# Side-chain swaps in a minibinder against a molybdopterin synthase sulfur carrier subunit

The starting design is a helical minibinder of 66 residues, modelled against the molybdopterin synthase sulfur carrier subunit of a Chloroflexota bacterium.

Target: MSVSIYIPSPFRTITGSKDYISAVGNTVEDILDSIEEQYPGFSHLVFDEQHKLPGHINIYLNNQEIHEIEGLQTKVRSGDQLAIIPALAGGTM

Starting design: MKERVKRIVKKVVDRVEKEKGEEASDEIIDMVMKRANRVADSLSDEELYNSSKTQLLNLLDWKKNR

Predicted structure:
């Protein structure tokens, strides 16, 4: 499954200033792991030490937060859009 | 708890709309409300305000690039 992923401004240093990237995978977790393979260091921005999403990172699949579906195990289809939306206080990492 | 969230999110939306000169869609406001309700028990009022403001700004940036 090939999806488009919106990369928020604070994360763009890792993705080479791109605001959208493409990745393949069957679930949201597969997509995020695929991004790490393309951009080393990405996983430290989006996963905690237990390989879970921290409470300040929200991921949307076609405008629906994955927490409302199956979280990281949420399945994706070709043409889907993911958006990574941080909610850290203070507006910076 | 839900009235606390509603008041704080309304303040966030009003502030950001004034600062950006644009209105947040109902869809974006709903996204902010849903997260705020989920995390409100673990955050102070200041933390909830600031994280909701950060989320709203990032959501607005995302929707401008679609």
């Amino acid at each position: 499954m090939s999806v488009s992923i919106y990369i928020p401004s604070p994360f763009r240093t890792i993705t080479g200033s791109k605001d959208y990237i493409s990745a393949v995978g069957n679930t949201v977790e597969d997509i995020l792991d695929s991004i790490e393979e393309q951009y080393p260091g990405f996983s430290h921005l989006v996963f905690d030490e237990q390989h879970k999403l921290p409470g300040h990172i929200n991921i949307y699949l076609n405008n629906q937060e994955i927490h409302e579906i199956e979280g990281l195990q949420t399945k994706v289809r070709s043409g889907d859009q993911l958006a990574i939306i941080p909610a850290l206080a203070g507006g910076t990492m | 708890m839900k009235e606390r969230v509603k008041r704080i999110v309304k303040k966030v939306v009003d502030r950001v709309e004034k600062e950006k000169g644009e209105e947040a869609s109902d869809e974006i406001i709903d996204m902010v409300m849903k997260r705020a309700n989920r995390v409100a028990d673990s955050l102070s009022d200041e933390e909830l305000y600031n994280s909701s403001k950060t989320q709203l700004l990032n959501l607005l940036d995302w929707k401008k690039n679609r």

Binder helix 3 lies across the target's strand residues Y6, Y60, A83, I85 and P86 and the loop residues A87 to A89. Helix 2 runs alongside, pairing its basic side chains with target E65 and E68. All structures and binding effects described here are computed, not measured. Each mutant is compared with the working design, the best one so far.

## M31Q/K34H/K63Q

Binder M31 rests against target Y60 and N63, K34 forms a salt bridge with target E68, and K63 hydrogen-bonds to target N63. If these swaps are introduced, the predicted verdict is a large impairment. No reliable pose emerges. Losing a hydrophobic contact and a charge pair together may be too costly.

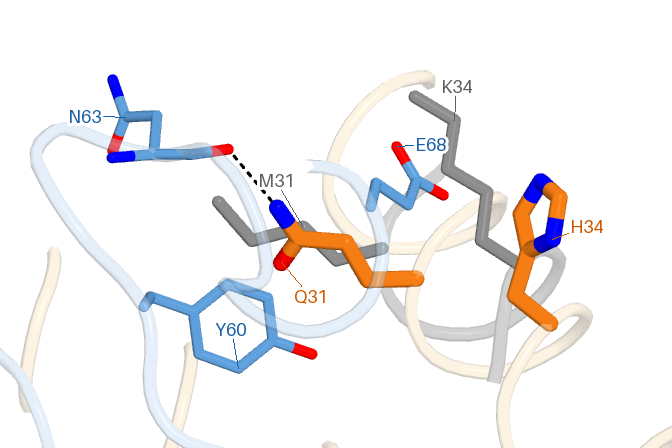
M31Q and K34H beside target Y60, N63 and E68, with old side chains gray, new ones orange and target residues blue. Only one of the repeated predictions is pictured each time, with dashes for its possible hydrogen bonds; some don't hold up in repeat predictions, and the text doesn't count them.

## R35K/R38K

On helix 2, R35 touches target N58 and A87, while R38 pairs with target E65 and leans on H67. This mutant is dropped, with weaker predicted binding. K35 keeps target N58 and hydrogen-bonds to the G55 backbone but leaves A87; K38 keeps the salt bridge but leaves H67. Despite contacts gained on helix 3, arginine's longer, flatter end seems to offer something beyond charge.

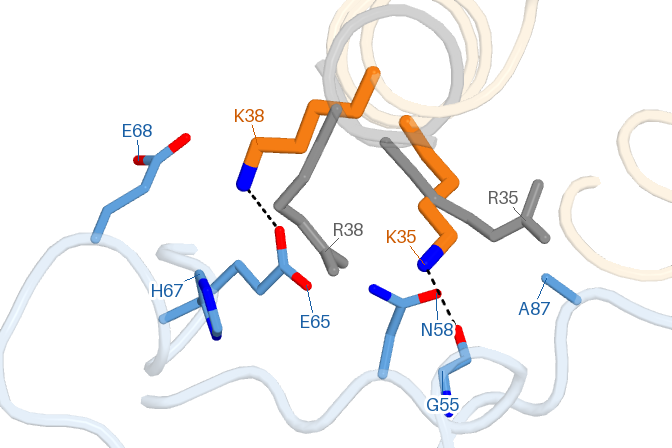
R35K and R38K near target G55, N58, E65, H67, E68 and A87.

## M31V/R38N/T54W

Besides M31 and R38, these swaps replace T54, which sits against target A87 and L88 and hydrogen-bonds to the L88 backbone. The prediction is strongly affinity-reducing, and the complex cannot be placed with confidence. Asparagine cannot form the salt bridge to target E65, and tryptophan may crowd the loop.

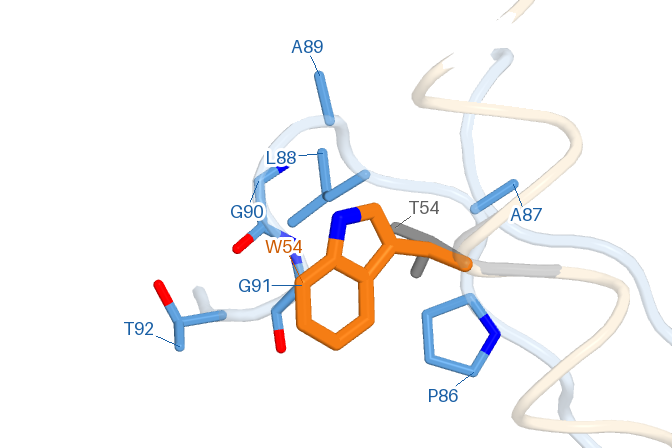
T54W, laid onto the earlier design's pose, beside target P86 to T92.

## Q55H/W62Y/R66Q

Binder Q55 hydrogen-bonds to target Y60 and touches A87. W62 covers target Y6, Y60, N63, A83 and I85, while R66, in the terminal loop, only grazes the target. The mutant is a better predicted binder and becomes the working design.

H55 preserves the glutamine's contacts, Y62 keeps target Y6, A83 and I85, and Q66 stays peripheral. Binder N65 gains a side-chain contact and a backbone hydrogen bond with target Y20. The smaller ring may let the helix end settle, though no swap is isolated.

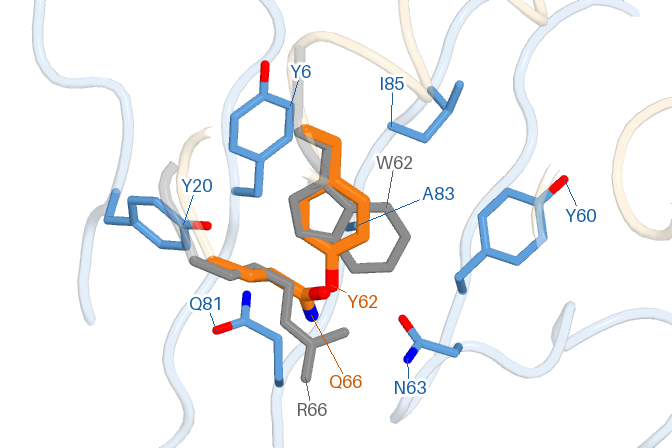
W62Y and R66Q among target Y6, Y20, Y60, N63, Q81, A83 and I85.

## M31S/R38H/L59K

Binder M31 touches target Y60 and L59 touches I85; R38 now hydrogen-bonds to target N58 as well as meeting E65 and H67. Should these swaps be made, recognition is expected to deteriorate sharply. No dependable pose results. Lysine would put a charge against hydrophobic I85, while serine and histidine probably fall short of the old partners.

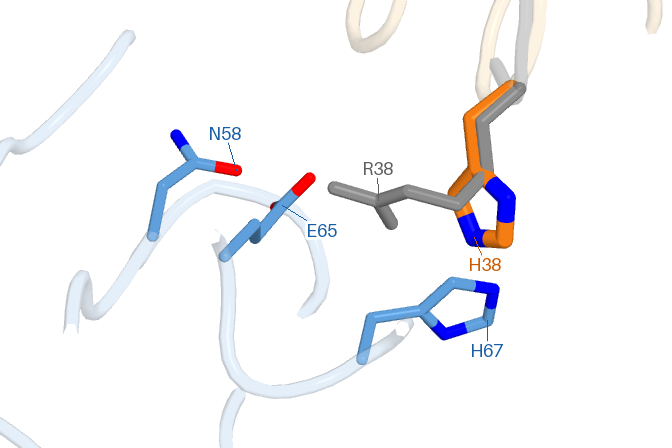
R38H, laid onto the earlier design's pose, near target N58, E65 and H67.

## R35D/N58Y/L59Y

Binder R35 meets target N58 and A87, binder N58 touches target P86 and hydrogen-bonds to its backbone, and L59 contacts I85. For this mutant, computed binding deteriorates greatly, leaving the pose uncertain. Aspartate may be repelled by target E65, and a bulky ring at 58 probably cannot reproduce the backbone bond.

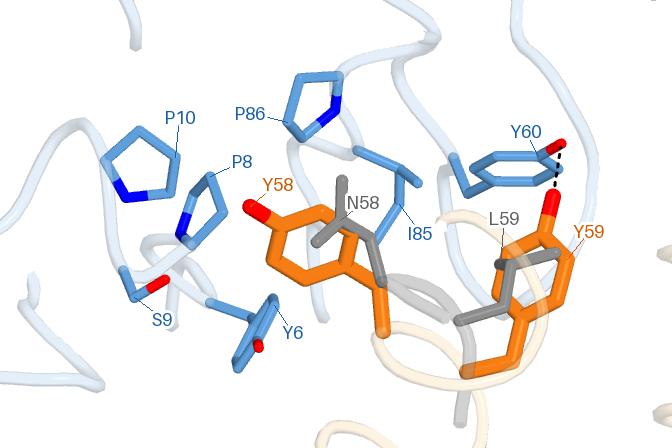
N58Y and L59Y near target Y6, P8, S9, P10, Y60, I85 and P86.

## M31Q/S51D/Y62A

Binder M31 lies against target Y60, S51 against A87, and Y62 across Y6, A83 and I85. With these swaps, the modelled verdict is a severe impairment, with no trustworthy pose. Alanine would uncover the hydrophobic strand patch, although the more polar residues at 31 and 51 may share the blame.

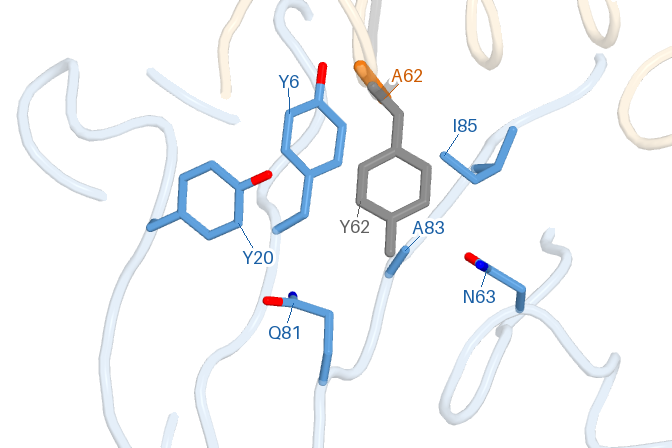
Y62A, laid onto the earlier design's pose, among target Y6, Y20, N63, Q81, A83 and I85.

## N65R/Q66R

At the end of helix 3, N65 touches target Y20 and makes a backbone hydrogen bond to it; Q66 brushes target Y20, N63 and Q81. The mutant is set aside, since it is predicted to bind worse. R65 reaches target Y6, R12 and D19, forming a salt bridge with D19, while R66 stays marginal. The lost Y20 bond and the like charge of R12 may outweigh the new pairing.

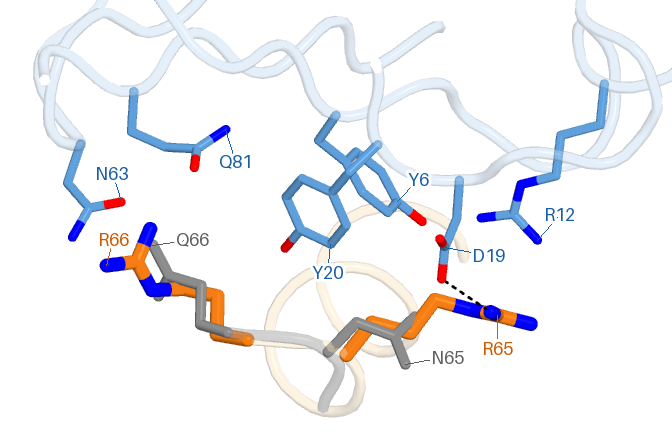
N65R and Q66R near target Y6, R12, D19, Y20, N63 and Q81.

## T54F/H55Y/N65F

Binder T54 adjoins target A87 and L88, H55 bonds to Y60 and touches A87, and N65 holds Y20. In the model, these swaps are affinity-reducing. Yet the rings touch more: F54 adds target A89, Y55 adds N58 and I85, and F65 adds Y6 and D19. The backbone bond to target Y20 and binder K63's bond to target N63 both disappear, suggesting that bulk displaces useful polar contacts.

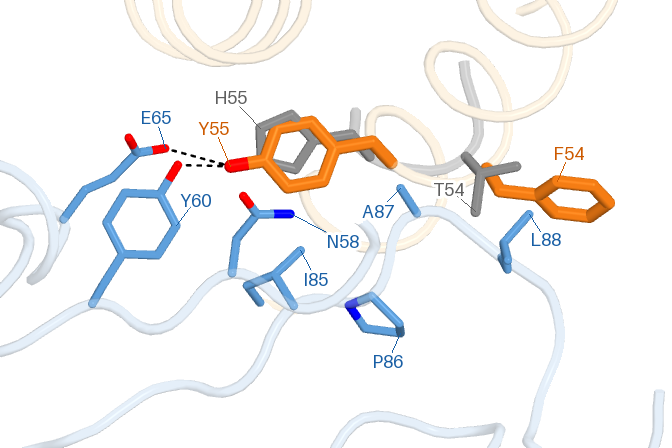
H55Y and T54F beside target N58, Y60, E65 and I85 to L88.

## R38A/H55F/N58V

Binder R38 engages target N58, E65 and H67, while binder H55 and N58 hydrogen-bond to target Y60 and the P86 backbone, respectively. The mutant is a far worse predicted binder than the working design and finds no convincing pose. None of the new side chains can hydrogen-bond, which plausibly explains the loss.

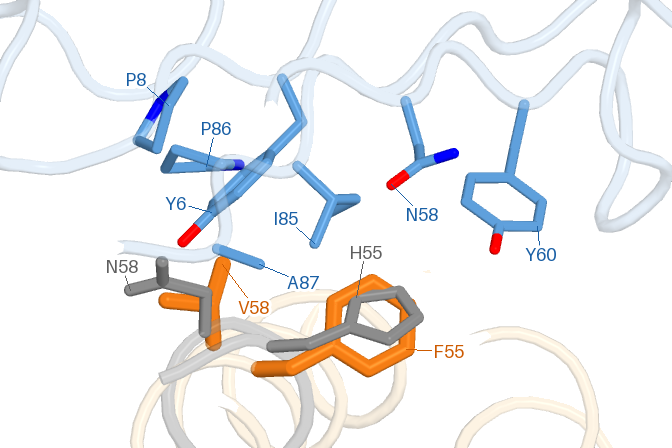
H55F and N58V near target Y6, P8, N58, Y60, I85, P86 and A87.

## R35K/L59Y

Binder R35 contacts target N58 and A87, and L59 contacts I85. Should both be swapped, recognition is predicted to weaken. K35 bonds to target G55, N58 and E65 but again leaves A87, and Y59 adds target Y60. Binder E47 and S51 gain loop contacts, but R38 loses its bond to target N58, H55 loses A87, and N65 no longer nestles against Y20. The new contacts seem to come at the expense of established ones.

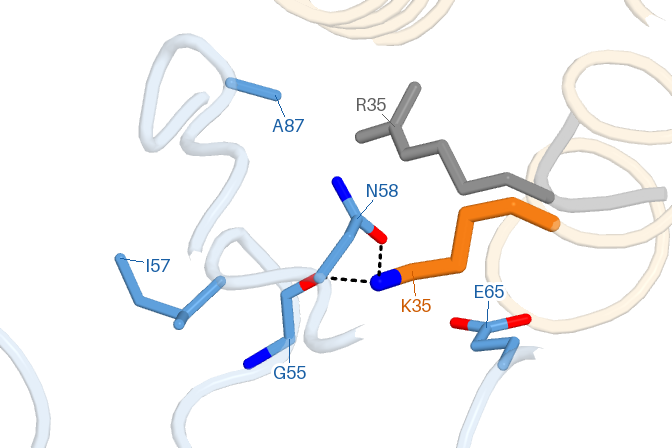
R35K near target G55, I57, N58, E65 and A87.

## R35Q/S51E/Y62E

Binder R35 and S51 both touch target A87, and Y62 covers the Y6, A83 and I85 patch. Modelled binding falls steeply for this mutant, and no pose is credible. Glutamate would bring a charge to a hydrophobic surface, though the other swaps could also contribute.

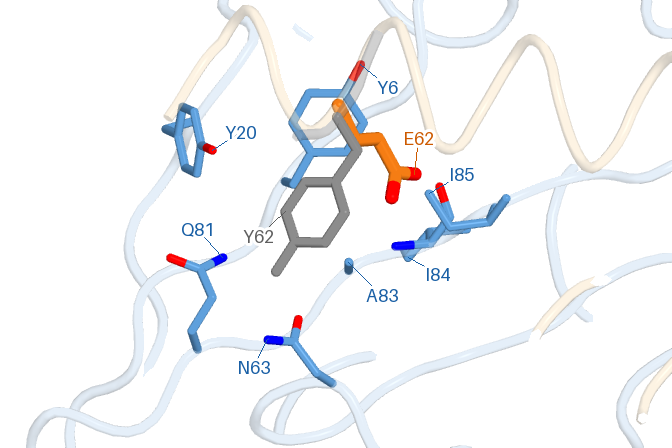
Y62E, laid onto the earlier design's pose, among target Y6, Y20, N63, Q81 and A83 to I85.

## T54S/N65R

Binder T54 sits against target A87 and L88, and N65 against Y20. If these swaps are introduced, the predicted verdict is improvement, and this becomes the working design.

S54 keeps both loop contacts and restores the hydrogen bond to the target L88 backbone, while binder E47 and N50 reach A89. R65 again meets target Y6, R12 and D19, but now retains the backbone bond to Y20. The contrast with N65R/Q66R suggests that this arginine's value depends on the accompanying swap.

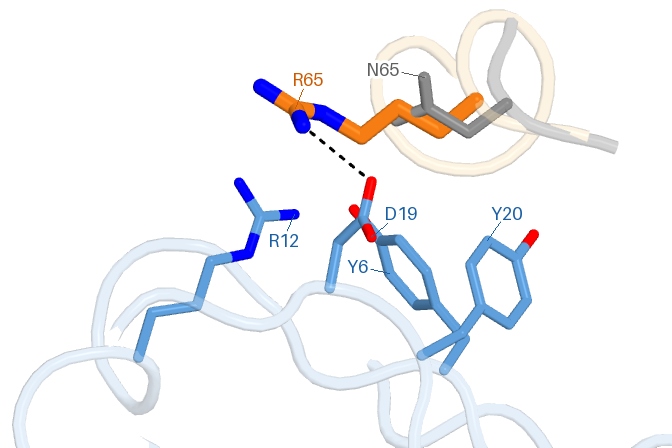
N65R near target Y6, R12, D19 and Y20.

## D14K/M33L/D61E

D14 on helix 1 and M33 on helix 2 make no lasting target contact, and D61 on helix 3 only skims target Y6. With stronger predicted binding, this mutant is kept as the working design. The longer E61 forms a salt bridge with target R12, perhaps easing that residue's repulsion of binder R65. K14 and L33 remain off the interface, though indirect effects cannot be excluded.

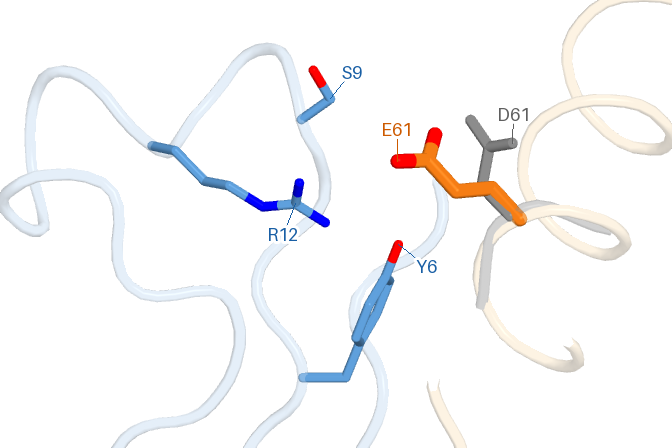
D61E near target Y6, S9 and R12.

## E27H/E61P/R65A

Binder E27 now scarcely meets target N63, E61 pairs with R12, and R65 engages Y6, R12, D19 and Y20. The swaps are predicted to reduce affinity. H27 rests against target N63, and binder Y62 and K64 gain hydrogen bonds, but P61 and A65 make only glancing contact. The salt bridges to target R12, D19 and E68 are lost, a likely cause, and proline may also distort helix 3.

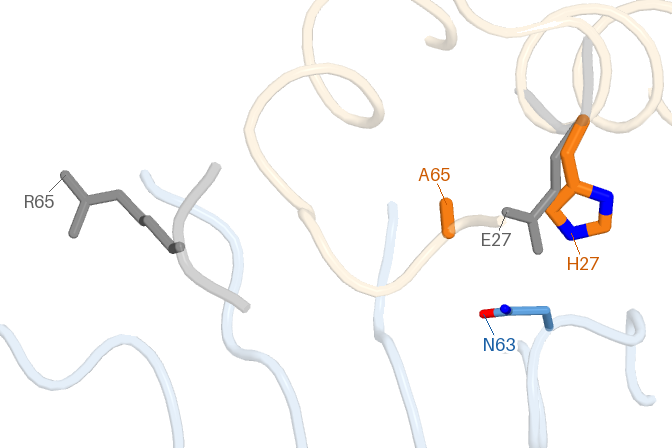
R65A and E27H with target N63, the old binder laid onto the new pose.

## K34R/R65L/Q66R

Binder K34 pairs with target E68, R65 bonds to D19 and Y20, and Q66 brushes Y20 and N63. The mutant is a worse predicted binder than the working design. R34 keeps its salt bridge, R66 stays peripheral, and E61 gains a hydrogen bond to target S9. L65 retains only target Y6, so its lost polar contacts are the likeliest explanation.

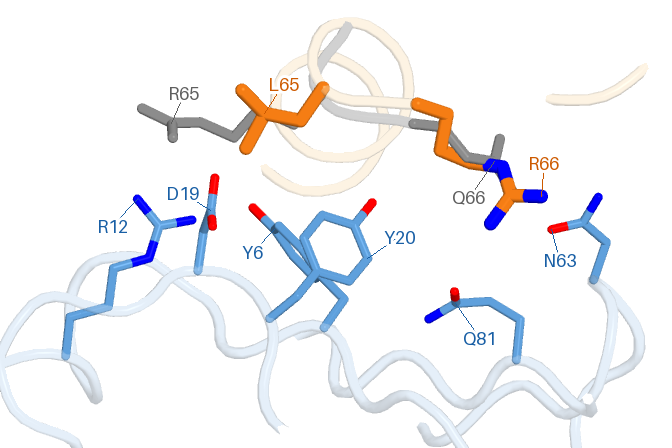
R65L and Q66R near target Y6, R12, D19, Y20, N63 and Q81.

## The resulting design and the target's preferences

The best design carries Q55H/W62Y/R66Q, T54S/N65R and D14K/M33L/D61E. Its modelled interface is confident, and its predicted binding is far better than the start's.

Final design: MKERVKRIVKKVVKRVEKEKGEEASDEIIDMVLKRANRVADSLSDEELYNSSKSHLLNLLEYKKRQ

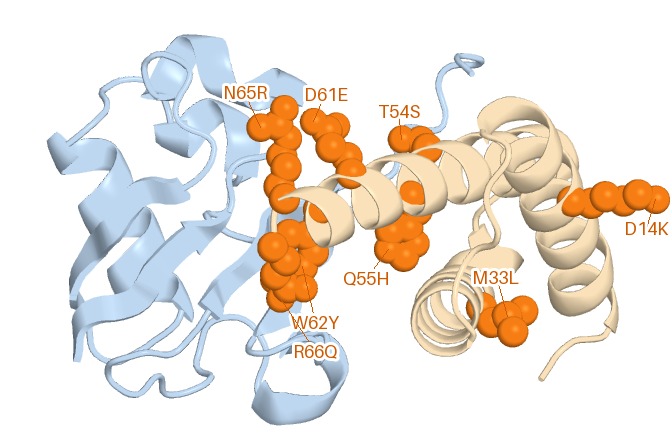
The final complex, with the target pale blue, the binder pale orange and side chains that differ from the start as orange spheres.

Because every mutant combines swaps, preferences at single positions remain inferences. The predictions favor a hydrophobic center, with an aromatic residue at binder position 62 over target Y6, A83 and I85, leucine at 59 against I85, and methionine at 31 against Y60. Beside it they favor compact hydrogen-bonding residues: binder S54 and N58 for the target's L88 and P86 backbone, and H55 for Y60.

At the edges, they favor arginines at binder 35 and 38 near target A87 and E65, a basic residue at 34 for E68, and binder E61 and R65 opposite target R12 and D19. Every swap at 65 that loses the backbone bond to target Y20 accompanies weaker predicted binding. The predictions disfavor charges in the hydrophobic center, large rings at 54 or 58, shortening R38, and trading established hydrogen bonds for bulk.